# Reading an antibody interface with a ferric uptake regulator

An aspartate on a helix, a turn away from an arginine, marks this site on a ferric uptake regulator family protein from Butyrivibrio. The binder is an antibody Fv. All complexes here are modelled, and all binding outcomes are predicted from them rather than measured.

Target: MSNEFVISLLKDKGFRITKQRKLIIDIILSSDGASCKEIYHKVSAKDKTVGSATVYRMIRLLEDIGVLKHVDMIALQGR

Starting Fv: VH: EVQLVESGGGLVQPGGSLRLSCAASGFTFSLAHMNWVRQAPGKGLEWVGQITYKLQSYTTHYAESVKGRFTISRDDSKNSLYLQMNSLKTEDTAVYYCARLPFIGSAVDYWGQGTTVTVSS VL: DIVMTQTPLSLSVTPGQPASISCKSSQSFGEDYSNLFINWVLQKPGQSPQRLIYEASNRDSGVPDRFSGSGSGTDFTLKISRVEAEDVGVYYCMQSPKTPTFGQGTKLEIK

Numbering runs sequentially along each chain, making those target residues D64 and R60. Each variant is compared with its parent, the best design so far.

## Heavy-chain Q to N at 56, I to G at 104

Heavy-chain Q56 hydrogen-bonds to the backbone of target E63 and D64, while the I104 backbone bonds to D64. Once both substitutions are made, the predicted interaction is undermined. No reliable pose emerges to show which is responsible, and the parent stays.

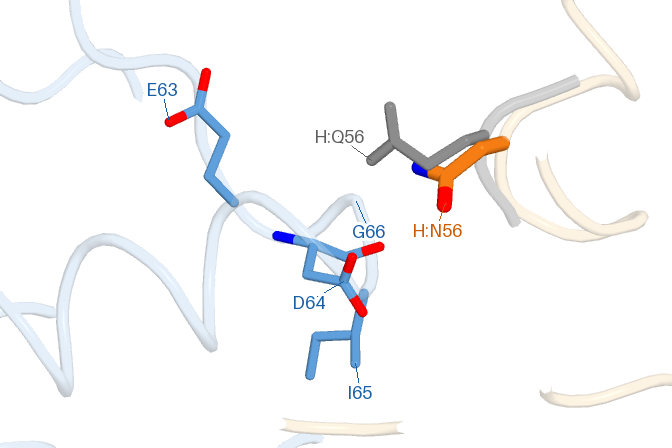
Heavy-chain Q to N at position 56, overlaid on the parent pose near target E63 and D64, with the old side chain gray, the new orange and the target blue. The close-ups each come from a single predicted structure, whose polar contacts are dashed; the text goes by what most predictions agree on, which may be fewer bonds.

## Heavy-chain I to K at 104, light-chain D to S at 32

Heavy-chain I104 bonds through its backbone to target D64, and light-chain D32 grazes target S52. According to the structural model, the pair decreases binding and is dropped. Lysine can pair with aspartate, but the pose is too uncertain to show that here.

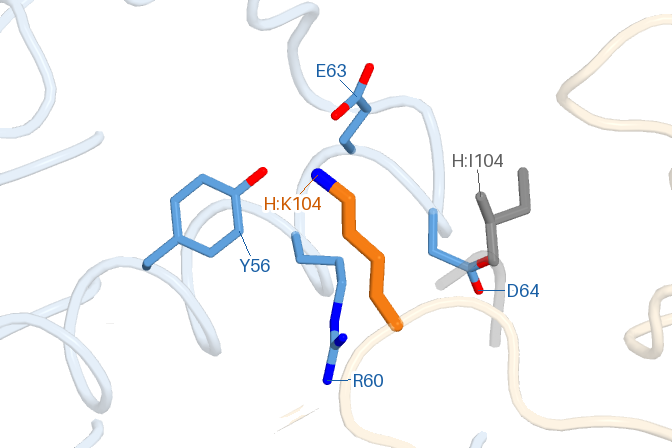
Heavy-chain I to K at position 104, overlaid on the parent pose near target R60 and D64.

## Heavy-chain Q to N at 56, G to D at 105

Heavy-chain Q56 reaches target E63 and D64, and the G105 backbone bonds to target R60. The prediction for this pair is reduced binding, so neither is kept. Aspartate may restrict a turn that glycine allows, though no dependable structure confirms it.

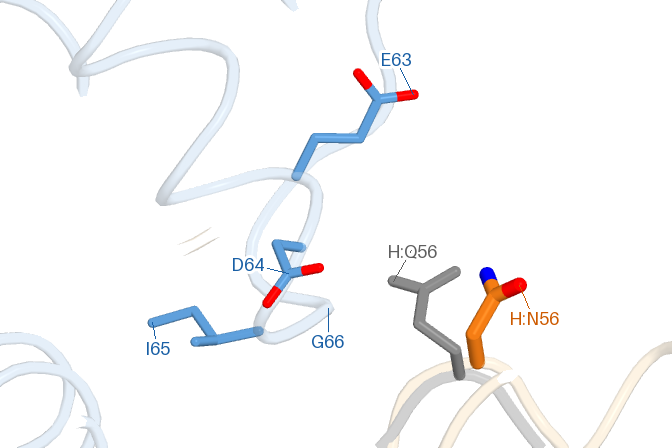
Heavy-chain Q to N at position 56, overlaid on the parent pose beside target E63 through G66.

## Heavy-chain G to Y at 105, light-chain Y to S at 33

Heavy-chain G105 bonds to target R60, while light-chain Y33 rests against target S52 and Y56. With both replaced, the modelled interaction weakens and the parent stands. The pose is unresolved; crowding at 105 and lost ring packing at 33 are both plausible.

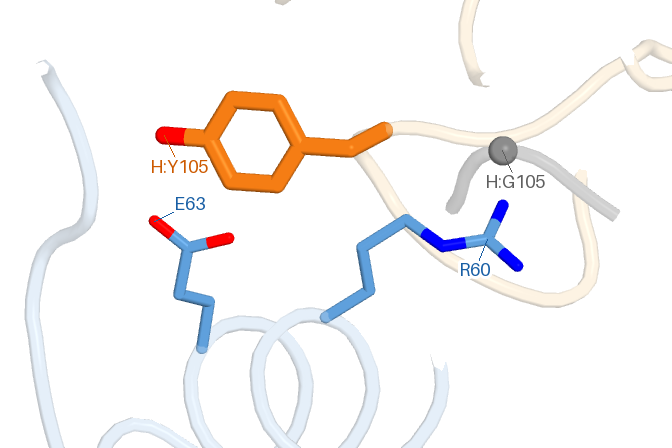
Heavy-chain G to Y at position 105, with target R60 and E63.

## Light-chain Y to H at 33, L to M at 36

Light-chain Y33 and L36 both touch target Y56, and L36 also meets R57 and R60. The model predicts decreased binding, and the pair is discarded. The replacements may fit this helix less well, but their placement is uncertain.

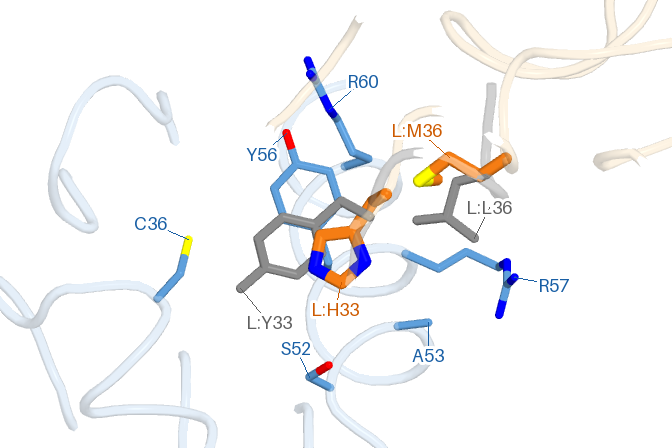
Light-chain Y to H at position 33 and L to M at 36, with target S52, Y56 and R57.

## Light-chain Y to P at 33, L to W at 36

These substitutions alter the same light-chain contacts around target Y56. The predicted call is reduced binding, leaving the parent in place. Proline constrains the backbone and tryptophan adds bulk, but without a trustworthy pose either explanation is conjecture.

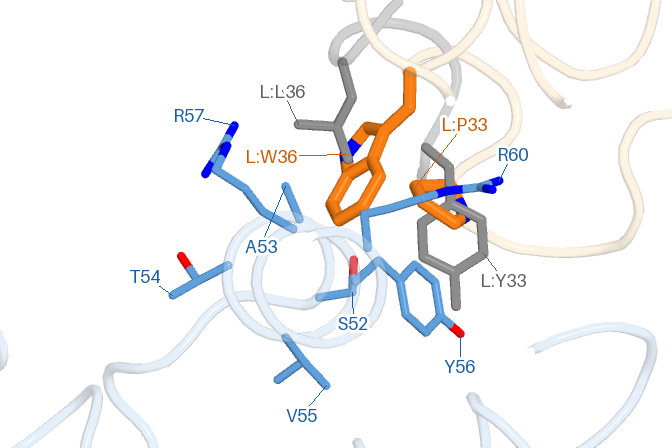
Light-chain Y to P at position 33 and L to W at 36, with target S52 through R57.

## Light-chain P to F at 97

Light-chain P97, in CDR-L3, has no steady target contact. Once it becomes phenylalanine, the predicted interaction is greatly strengthened, and this variant becomes the parent.

F97 only brushes target Y56 and R60. Elsewhere, light-chain E31 gains packing against target Y56 and a hydrogen bond to H70, and light-chain Y33 gains a bond to target S52. The benefit may therefore be largely indirect, through better seating of CDR-L1.

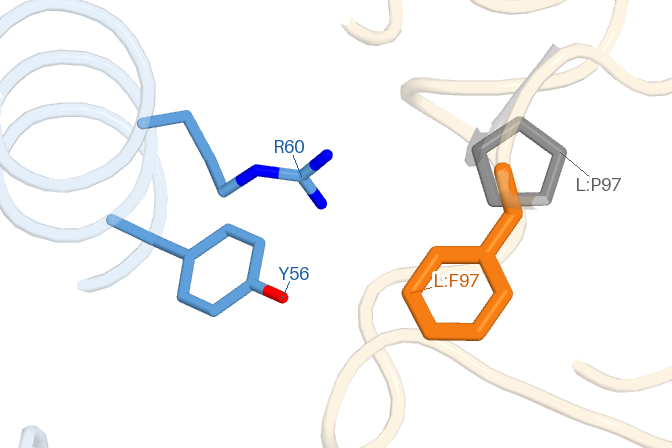
Light-chain P to F at position 97, with target Y56 and R60.

## Light-chain Y to L at 33, L to E at 36

Light-chain Y33 now bonds to target S52 and covers A53 and Y56, while L36 leans on target R57. According to the model, the pair sharply decreases binding and is rejected. No clear pose results, but leucine lacks tyrosine's ring and hydroxyl, and any attraction between glutamate and R57 appears insufficient.

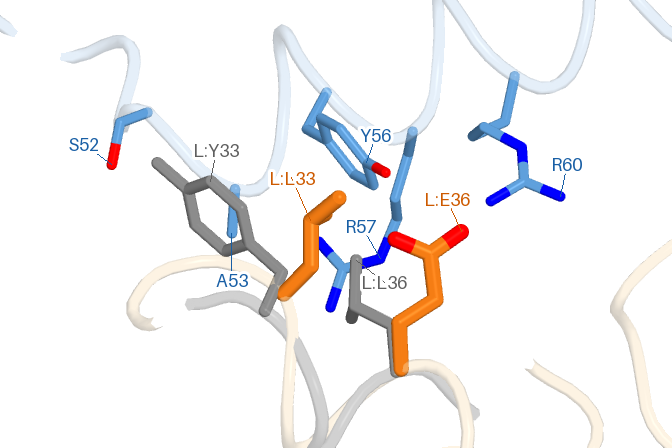
Light-chain Y to L at position 33 and L to E at 36, overlaid on the parent pose near target Y56 and R57.

## Heavy-chain L to V at 55, P to E at 102

Heavy-chain L55 touches target I65, and the P102 backbone bonds to target K13. The prediction is reduced binding, so the parent remains. Both new residues preserve those contacts, while light-chain E31 loses its bond to target H70. The local contacts do not explain the decline.

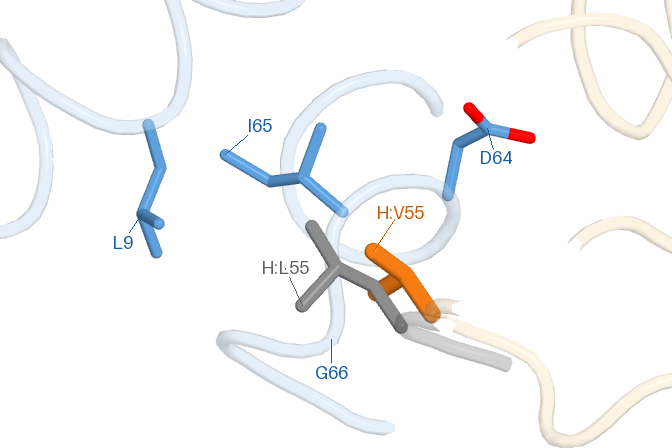
Heavy-chain L to V at position 55, with target L9 and I65.

## Heavy-chain Q to N at 56

Heavy-chain Q56 lies against target D64 and bonds to the E63 and D64 backbone. Once it is shortened, the computed interaction is undermined, and the parent keeps glutamine.

N56 retains the bonds but loses the packing. Heavy-chain Y53 and F103 gain contacts, whereas light-chain E31 loses target Y56 and H70, and light-chain Y33 loses its S52 bond. In this parent, the shorter amide may shift the Fv at the light chain's expense.

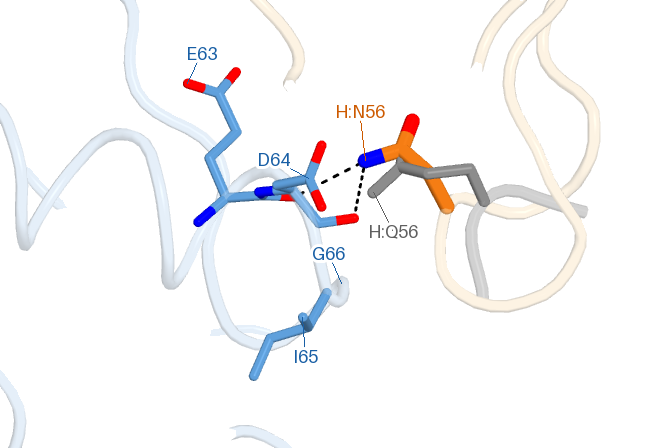
Heavy-chain Q to N at position 56, with target E63 and D64.

## Heavy-chain L to T at 55, light-chain Y to F at 33

Heavy-chain L55 contacts target I65, and light-chain Y33 bonds to target S52. The model predicts a large decrease in binding, and neither substitution is retained. Losing hydrophobic surface or the tyrosine hydroxyl could matter; the uncertain pose cannot distinguish them.

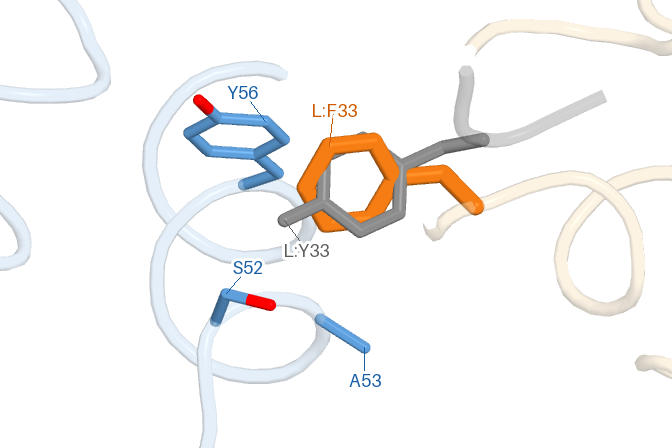
Light-chain Y to F at position 33, with target S52, A53 and Y56.

## Heavy-chain Q to T at 56

Threonine replaces the heavy-chain amide that bonds to the backbone of target E63 and D64. The predicted call is much weaker binding, so the parent holds. There is no reliable pose, but short, branched threonine probably cannot reach where glutamine and asparagine do.

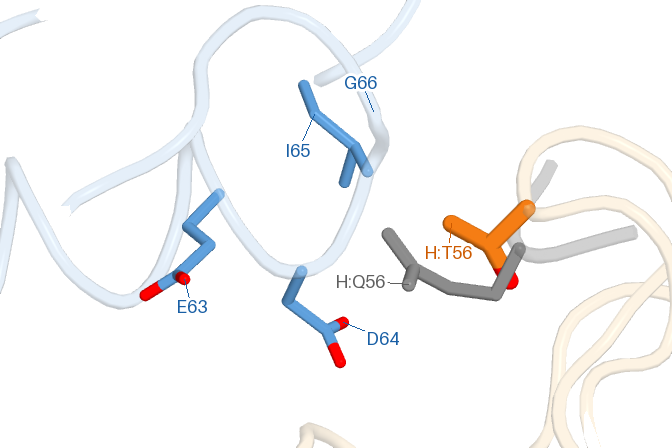
Heavy-chain Q to T at position 56, with target E63 and D64.

## Heavy-chain A to F at 32, A to L at 107

Neither heavy-chain alanine touches the target consistently. Once both are replaced, the modelled interaction is greatly strengthened, giving a new parent.

F32 lies against target K13, and L107 against target G14 and F15. Heavy-chain L31 gains target D12, and heavy-chain H33 bonds to the D64 backbone. Heavy-chain Y53 trades its D64 bonds for one to the target I65 backbone, while heavy-chain L55 leaves I65. The larger hydrophobic side chains probably fill unused space, though their individual shares are unknown.

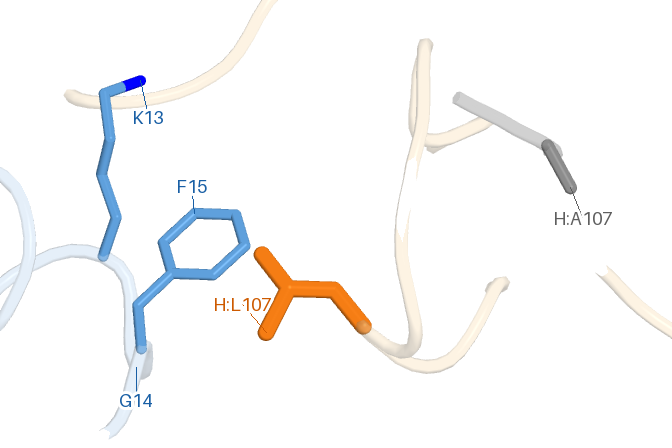
Heavy-chain A to L at position 107 near target G14 and F15, with the old binder overlaid on the new pose.

## Heavy-chain P to E at 102, L to P at 107

Heavy-chain P102 now lacks steady contact, while L107 covers target G14 and F15. According to the model, this pair greatly decreases binding and is set aside. Proline may remove that packing and distort CDR-H3, but the pose is unsettled and glutamate may contribute.

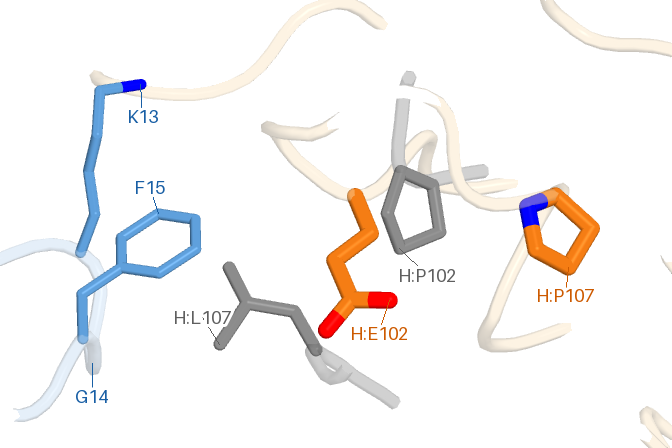
Heavy-chain P to E at position 102 and L to P at 107, overlaid on the parent pose near target K13 through F15.

## Heavy-chain Q to N at 56, I to G at 104

In this parent, heavy-chain Q56 bonds to the target E63 and D64 backbone and touches I65 and G66; heavy-chain I104 meets target R57 and L61. The prediction is enhanced binding, and both substitutions carry forward.

N56 keeps the D64 backbone bond, and G104 skims target F15. Heavy-chain L55 gains target G66, and heavy-chain F103 gains target L61. The same pair was unfavorable in the starting design, so the intervening substitutions probably let smaller residues bring their neighbors closer to the target.

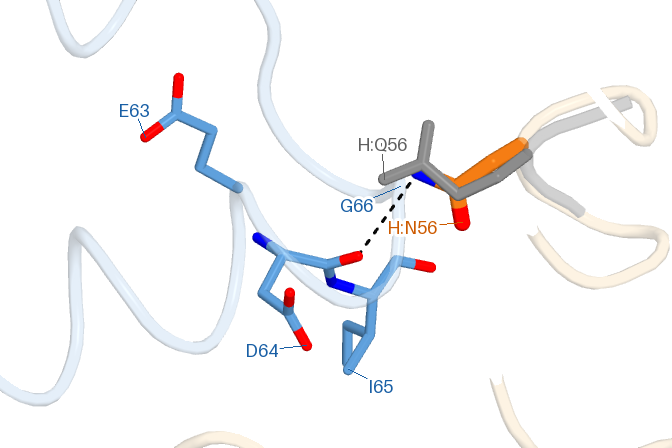
Heavy-chain Q to N at position 56, with target E63 through G66.

## Heavy-chain H to N at 33, F to L at 103

Heavy-chain H33 bonds to both backbone and side chain of target D64, and F103 sits against target R60, L61 and D64. Once both are changed, the predicted interaction is undermined, and the parent is retained.

N33 makes no steady contact, L103 contacts target K13, F15, L61 and I65, and heavy-chain N56 gains a bond to the target G66 backbone. These contacts apparently fail to compensate for the looser hold on D64.

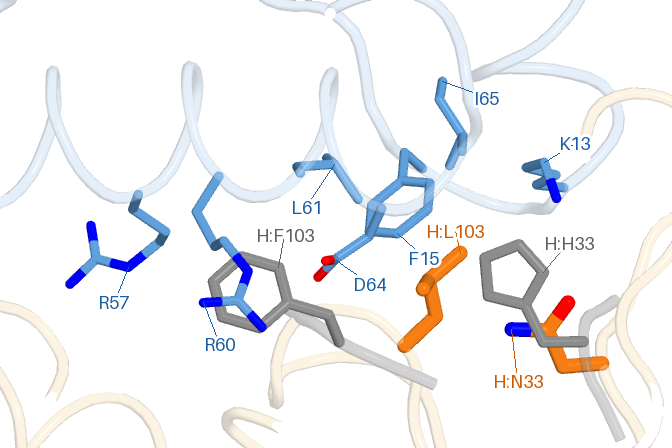
Heavy-chain H to N at position 33 and F to L at 103, with target K13, L61 and D64.

## What this target wants from a binder

The best design combines light-chain F97 with heavy-chain F32, N56, G104 and L107, and is predicted to bind far better than the start.

Final Fv: VH: EVQLVESGGGLVQPGGSLRLSCAASGFTFSLFHMNWVRQAPGKGLEWVGQITYKLNSYTTHYAESVKGRFTISRDDSKNSLYLQMNSLKTEDTAVYYCARLPFGGSLVDYWGQGTTVTVSS VL: DIVMTQTPLSLSVTPGQPASISCKSSQSFGEDYSNLFINWVLQKPGQSPQRLIYEASNRDSGVPDRFSGSGSGTDFTLKISRVEAEDVGVYYCMQSFKTPTFGQGTKLEIK

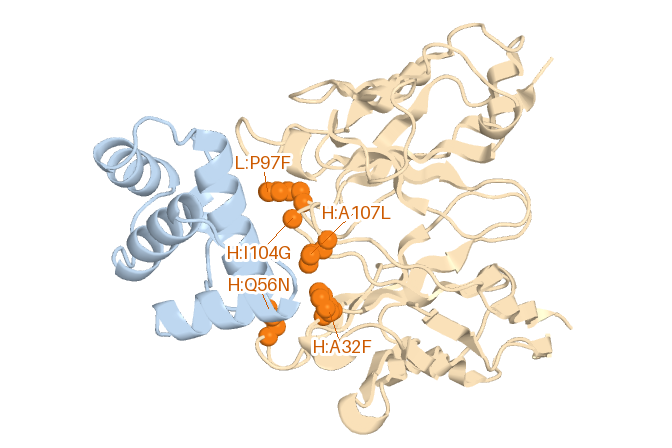
The final complex, with the target pale blue, the binder pale orange and side chains that differ from the start as orange spheres.

Around target D64, the predictions favor hydrogen bonds beside aromatic packing: heavy-chain H33, F103 and an amide at 56. Asparagine there is favored only alongside G104 in the parent carrying F32 and L107. Those two large hydrophobic residues cover target K13 through F15.

On the light chain, the predictions favor tyrosine at 33 against target S52 and Y56, leucine at 36 against Y56 and R57, and phenylalanine at 97 beside R60. Light-chain F37 adds packing and E55 forms a salt bridge with target R57, though neither is varied.

The predictions disfavor threonine at heavy-chain 56. They also caution against replacing light-chain Y33 or L36, enlarging heavy-chain G105, or putting proline at heavy-chain 107, although that evidence comes from paired substitutions.